The target is YejF, the duplicated ATPase subunit of a bacterial ABC-type microcin C transport system.

Target sequence: MRRRMQIVFQDPYAALNPRMRVKQILTEPFEIHGERPPAGLASRLKGMLLTVGLDESALERFPHEFSGGQRQRINIARALALRPEFVVLDEPVSALDVSVGAQVVNLLRELQREYGLTYLFISHSMPLVRYLCDRVAVMQRGRLVELGECEQVCEAPREEYTRRLIAATPEMPAAM

Starting minibinder sequence: PSEELLEFLKEVADHLYENALKHGPKYKIIATNAKGKSFYFIAEIESKETALEAQEEAVRRIEQ

Computed backbone of the complex, before any changes:
């Protein structure tokens, strides 16, 4: 487990040890790195849960006692435990329904602003573009083919490659 | 990117390539930072090298 970079996988249930209480799950990063929170571990764990919209009663529960969205919030809290600078999010909401997924994405944006994080979202089938992005870059074989404002590139692409690629790619729902 | 970040992105590239084998080569990469810069990349992942190139370009763009 790295300190400055973290990855959040799409399946939060498989990512959380089902035999551990949340308290143990959130403590693990500190044990692995031998790091002691300055204000004490108990205070840090409560703060981590509040940050992801869960209360401290979650600490004594097991992962199966939570919804998929809540398990993903716990997984995010664990990933942010050591206050990394860079987070890769691999299909972070693909296993969630649309409304729950939107809540998780909103949480991620709030945390990004609060902690000064850089995210790299990876998706093969879920378009987050209009919700998350101002500009779109289209690449082919390591070369930049087109760059422009999200609305222009998505709705009025200038390059033939871009038009074909967007036509073959599912778009983000407008309600997201 | 720092040497540490580049090493991390190589590990992520392995993961991206494995997923491309299962789900097809076209990935959507969304890079965002706390300063409000964001970019959406549509990339074809044909190898671990192209997976790394896509990530490096995304990182470079959000750092500008």
């Amino acid at each position: 487990m790295r300190r400055r970079m973290q990855i959040v996988f799409q399946d939060p249930y498989a990512a959380l040890n089902p035999r551990m209480r949340v308290k143990q799950i959130l403590t693990e990063p500190f044990e692995i790195h031998g790091e002691r929170p300055p204000a004490g571990l108990a205070s840090r764990l409560k703060g981590m849960l509040l940050t992801v919209g869960l209360d401290e009663s979650a600490l004594e529960r097991f992962p199966h006692e939570f919804s998929g969205g809540q398990r993903q919030r716990i997984n995010i809290a664990r990933a942010l435990a050591l206050r990394p600078e860079f987070v890769v999010l691999d299909e972070p909401v693909s296993a969630l329904d649309v409304s729950v997924g939107a809540q998780v994405v909103n949480l991620l944006r709030e945390l990004q602003r609060e902690y000064g994080l850089t995210y790299l979202f990876i998706s093969h089938s879920m378009p987050l573009v209009r919700y998350l992005c101002d500009r779109v870059a289209v690449m082919q074989r390591g070369r930049l083919v087109e760059l422009g404002e999200c609305e222009q590139v998505c709705e009025a692409p200038r390059e033939e490659y871009t038009r074909r690629l967007i036509a073959a790619t599912p778009e983000m729902p407008a309600a997201m | 990117p720092s040497e540490e970040l580049l090493e991390f992105l190589k590990e992520v590239a392995d993961h991206l390539y494995e997923n491309a084998l299962k789900h097809g080569p076209k990935y959507k990469i969304i890079a965002t930072n706390a300063k409000g810069k964001s970019f959406y990349f549509i990339a074809e992942i044909e190898s671990k090298e192209t997976a790394l190139e896509a990530q490096e370009e995304a990182v470079r763009r959000i750092e500008q």

All structures and outcomes here were predicted by computation, and none was measured experimentally.

## Trial 1: K28E/I42H/E46R

In the starting binder, K28 paired its backbone with target S123, I42 did the same with target A137 and M139, and E46 made a salt bridge to target R141. With K28E/I42H/E46R, predicted affinity fell sharply. No reliable complex emerged, and the two charge reversals could not be separated from the histidine swap.

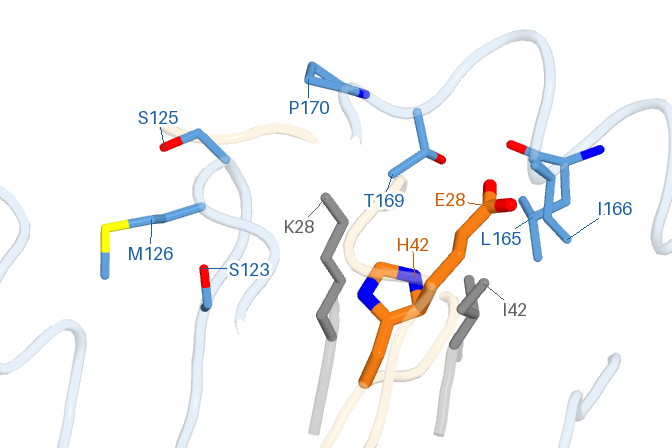
K28E and I42H overlaid on the earlier pose near target S123, L165 and T169, with old side chains gray, new ones orange and target residues blue. These views use one predicted model apiece and draw its polar contacts as dashes; the discussion ignores those that don't recur across predictions.

## Trial 2: F8S/L16W/A43M

On the binder's first helix, F8 lay against target R2, M5, Q6, F86 and V88, and L16 against target I122; on its second strand, A43 grazed target M139. The complex bearing F8S/L16W/A43M was predicted to be looser than with the running best. W16 still met target I122 and M43 reached target M139, but S8 touched little. Losing the ring was a plausible cause, though not isolated here.

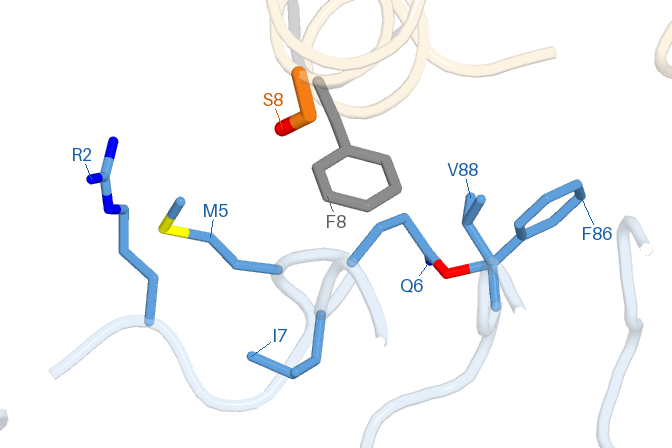
F8S beside target M5, F86 and V88.

## Trial 3: N19D

N19, on the binder's first helix, only brushed target D90. In sum, N19D was a large predicted setback. The binder could no longer be placed reliably, perhaps because the new carboxylate repelled that of target D90.

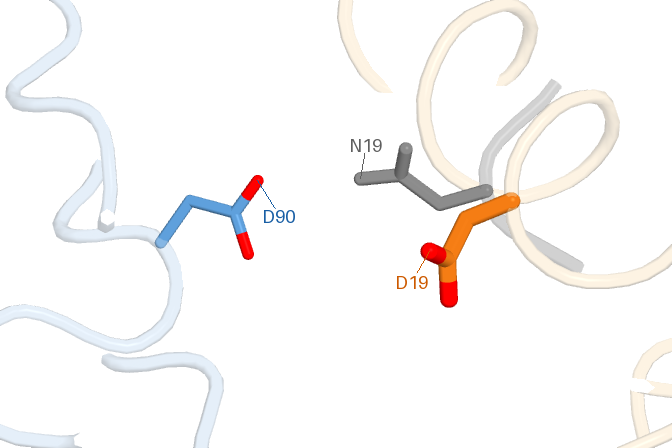
N19D beside target D90.

## Trial 4: F8E

Binder F8, which covered the target patch around M5, F86 and V88, now changed alone. The F8E variant showed reduced binding in the prediction. Glutamate kept only target M5, and the salt bridge from binder E11 to target R2 disappeared. A carboxylate probably suited this largely nonpolar surface poorly.

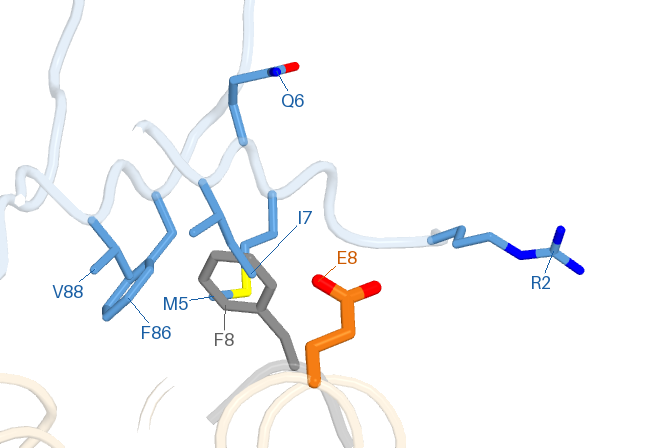
F8E near target R2, M5, F86 and V88.

## Trial 5: F8K

The same binder ring on the same patch gave way to a positive charge. With F8K, modelled affinity fell. Lysine scarcely reached target M5. Since both charges did worse, the likely problem was the loss of a broad hydrophobic face.

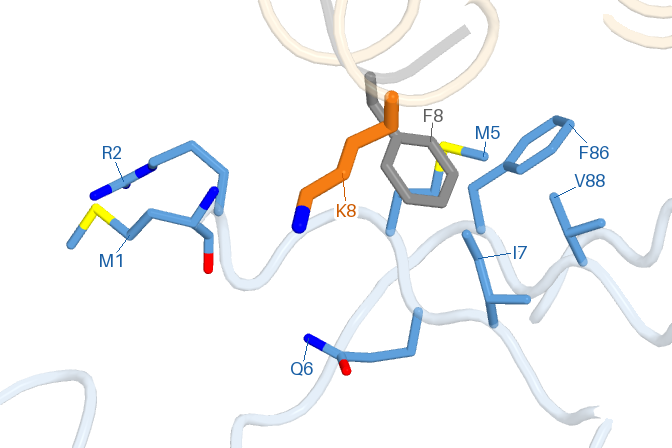
F8K near target M5, Q6, F86 and V88.

## Trial 6: N33L

N33, ending the binder's first strand, lightly touched target Q112, L117 and T118. The N33L complex was expected to be looser than with the running best. Leucine gained a backbone hydrogen bond to target Y119 and contact with target L132, but binder Y27 lost target I122 and H124. The local gain may have unsettled the strand's other end.

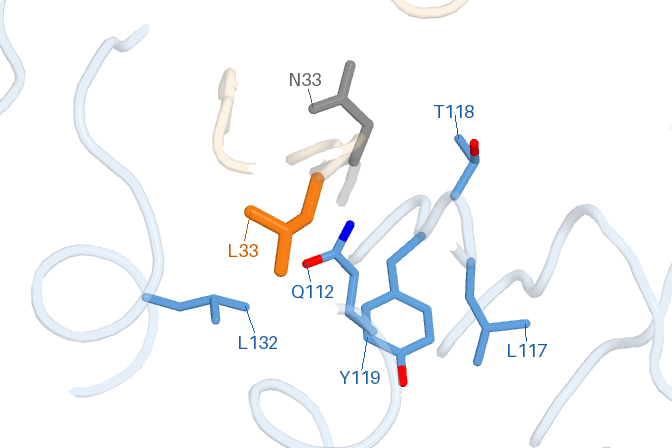
N33L among target Q112, Y119 and L132.

## Trial 7: I30V

Midway along that strand, binder I30 paired its backbone with target F121 and nestled among target F121, L128, L132 and C133. I30V amounted to a predicted improvement and became the running best. Valine kept the pairing and traded target L128 for V129. It may have fitted these particular surroundings more easily, though the contacts gave no clear reason.

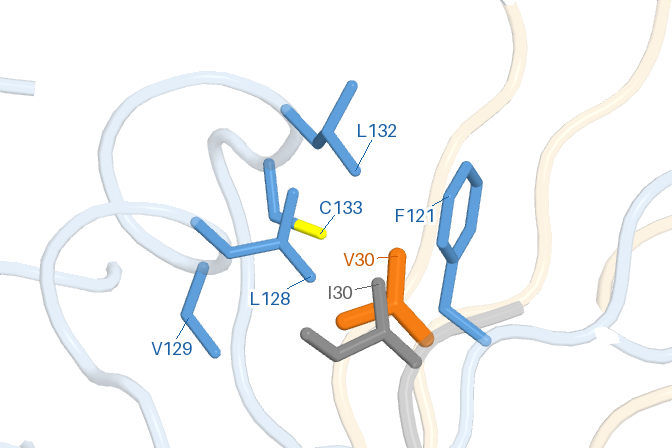
I30V among target F121, L128, V129, L132 and C133.

## Trial 8: A43P

Binder A43, in the second strand, made only glancing contact with target M139. The A43P variant showed greatly reduced predicted binding. No dependable pose remained. Proline lacks an amide hydrogen and constrains the backbone, so it probably distorted the strand.

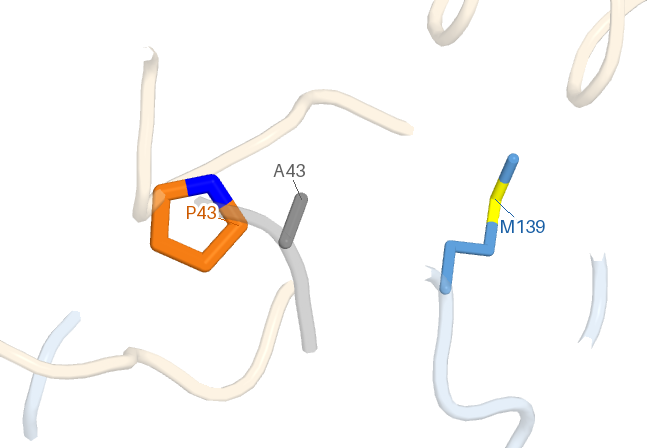
A43P overlaid on the earlier pose beside target M139.

## Trial 9: E4L

Early in the binder's first helix, E4 formed a salt bridge with target R4 and leaned on target M5. With E4L, computed affinity dropped. Leucine touched only target M1, which apparently did not repay the lost charge pair.

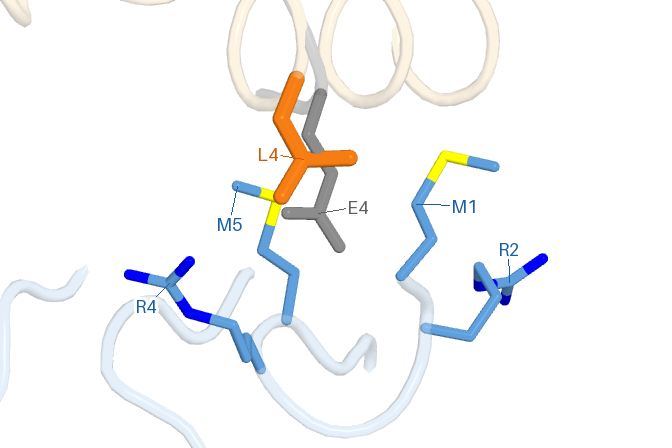
E4L near target M1, R4 and M5.

## Trial 10: N33L/F39E/Y40H

Binder N33 skimmed target Q112, L117 and T118. On the binder's second strand, F39 rested on target L147, and Y40 on target M126, V129, C133 and V136. The complex bearing N33L/F39E/Y40H was predicted to be far looser than with the running best. It had no trustworthy pose. N33L had already hurt alone, and making two aromatic positions more polar may have added to the damage.

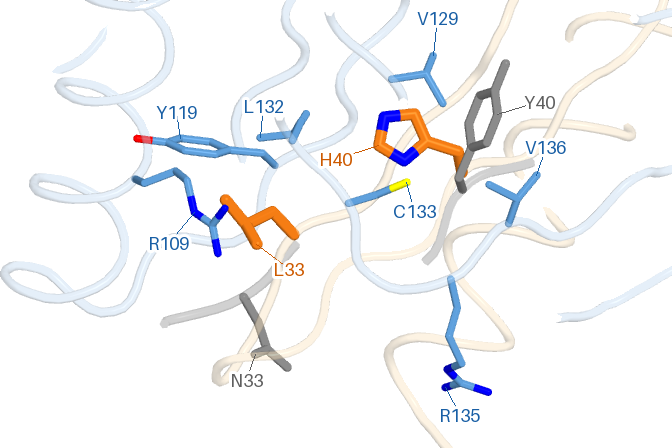
Y40H and N33L near target Y119, V129, C133 and V136.

## Trial 11: K26L

K26, opening the binder's first strand, lay on target L165 and made a backbone hydrogen bond to target H124. The computed verdict on K26L was an improvement, and it joined I30V in the running best. Leucine kept the contact with target L165 without that bond, suggesting that a nonpolar side chain better suited this neighbour.

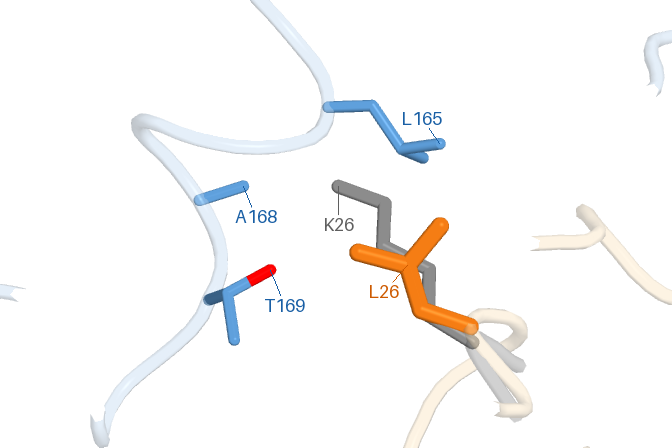
K26L beside target L165, A168 and T169.

## Trial 12: L16P

Binder L16 reached from within the first helix to target I122. The L16P variant showed much weaker modelled binding. No convincing complex formed, most likely because proline broke the helix's hydrogen bonding.

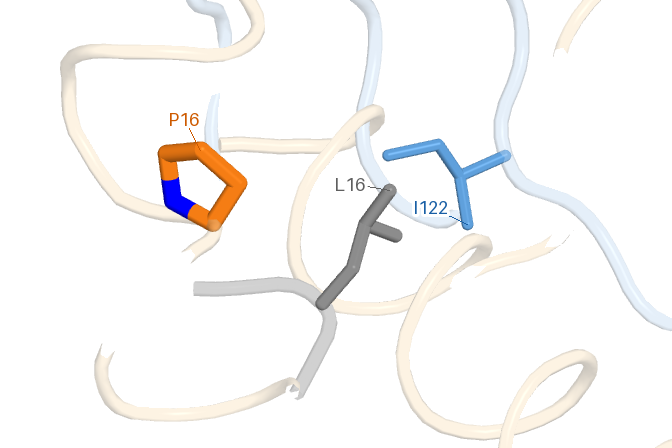
L16P overlaid on the earlier pose beside target I122.

## Trial 13: K28M

Besides pairing with target S123, binder K28 now touched target H124 and T169 and formed a salt bridge with target E171. With K28M, predicted affinity stayed about where it was, and the running best kept lysine. Methionine preserved the backbone pairing and lay along target H124, S125 and M126. Either the salt bridge mattered little or the new packing offset its loss.

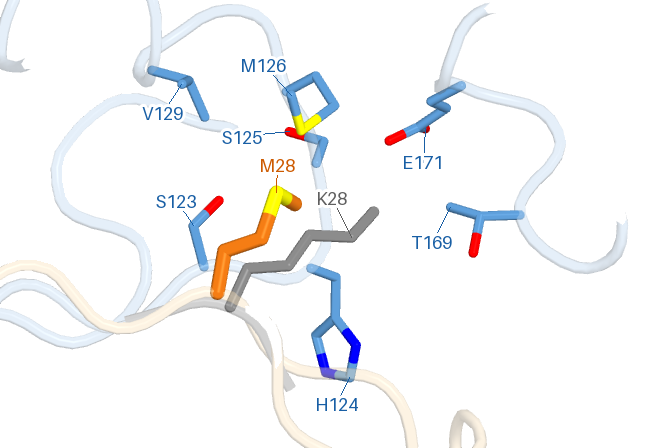
K28M near target S123, H124, M126 and E171.

## Trial 14: Y40E

Binder Y40 paired its backbone with target R135 and A137, while its ring met target M126, V129, C133 and V136. The Y40E complex was predicted to be tighter than with the running best, and the swap was kept. Glutamate lost target M126 and the bond to R135, while binder F39 gained target A137 and binder I42 traded target L165 for V138. With no new salt bridge, relief of crowding seemed likelier than a benefit from charge.

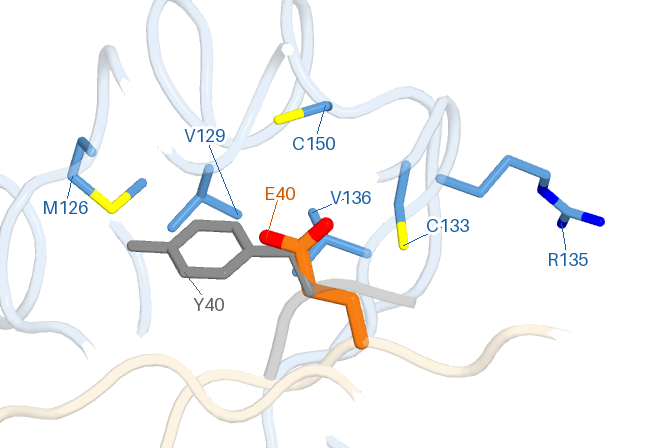
Y40E among target M126, V129, C133 and V136.

## Trial 15: F41V

Next along the strand, binder F41 covered target A137 and M139. F41V came out as a predicted improvement and was carried forward. Valine touched only target M139, while binder F39 regained target R135. Valine's preference for strands may have helped, but the contacts alone did not explain the gain.

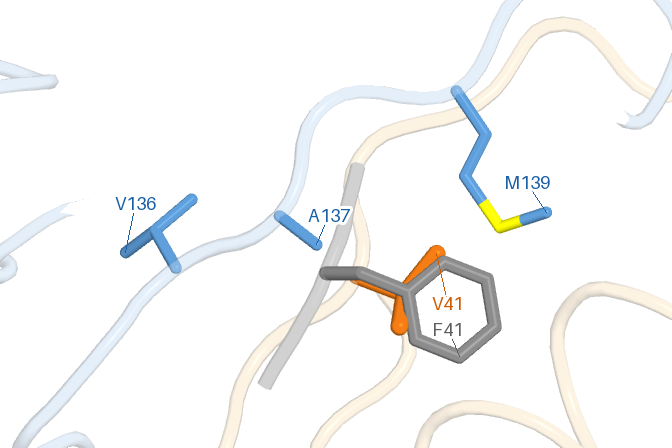
F41V beside target A137 and M139.

## Trial 16: V30I/A31G/E40G

By now binder V30 touched only target F121, A31 grazed target Y119 and L120, and E40 lay against target C133 and V136. The V30I/A31G/E40G variant showed improved predicted binding and became the running best. The restored isoleucine reached target F121, L128, V129, L132 and C133, while G40 held backbone bonds to target R135 and A137. Removing the side chain at binder position 40 may have made room for isoleucine, which would explain why valine did better alongside Y40. No swap was isolated, however.

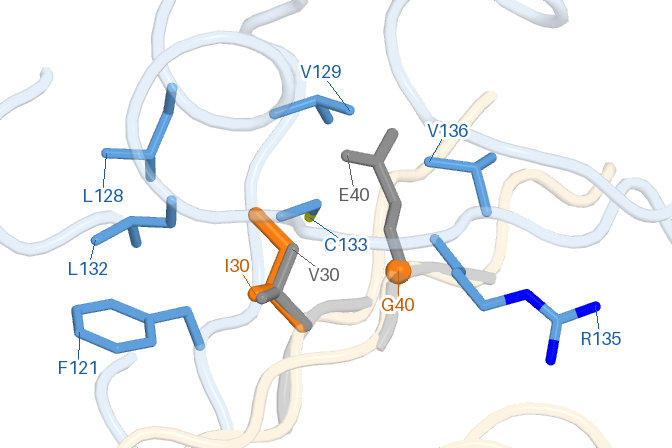
V30I and E40G near target F121, V129, C133 and V136.

## Trial 17: I30W

Binder I30 again filled the hydrophobic pocket around target F121. With I30W, expected affinity fell, so isoleucine stayed. Tryptophan reached target S123 but lost V129 and C133, and binder I29 and T32 also shed contacts. The ring was probably too bulky to seat as well.

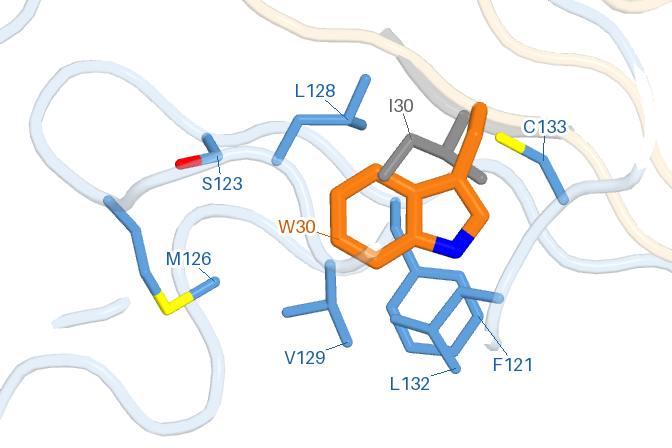
I30W among target F121, S123, V129 and C133.

## The final design

The best design overall came from trial 16. It carried K26L/A31G/Y40G/F41V and was predicted to be far better than the start.

Final sequence: PSEELLEFLKEVADHLYENALKHGPLYKIIGTNAKGKSFGVIAEIESKETALEAQEEAVRRIEQ

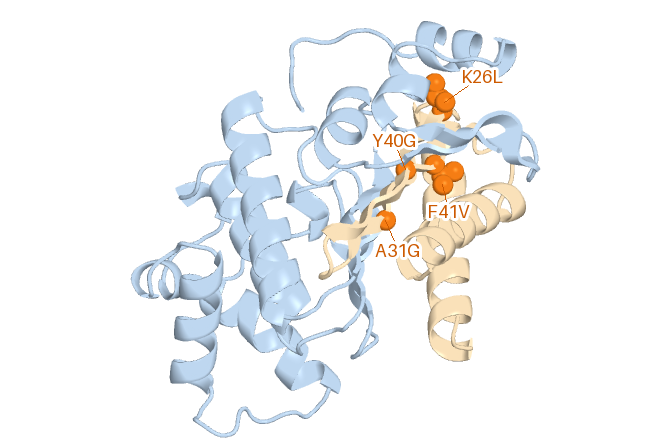
The final complex, with the target pale blue, the binder pale orange and side chains that differ from the start as orange spheres.

## What this target wants

The predictions favored a binder with two strands paired to the target's backbone: binder residues 28, 30 and 32 with target S123, F121 and Y119, and binder residues 40 and 42 with target R135, A137 and M139. Along these binder strands they preferred leucine at 26, valine at 41 and something smaller than tyrosine at 40. Position 30 did best with valine or isoleucine, apparently depending on its neighbours, while 28 accepted lysine or methionine.

On the binder's first helix, they favored phenylalanine at 8 against target M5, F86 and V88, glutamate at 4 opposite target R4, and neutral asparagine at 19 near target D90. They disfavored proline within the helix or strand, either charge at 8, aspartate at 19, tryptophan at 30 and leucine at 4 or 33.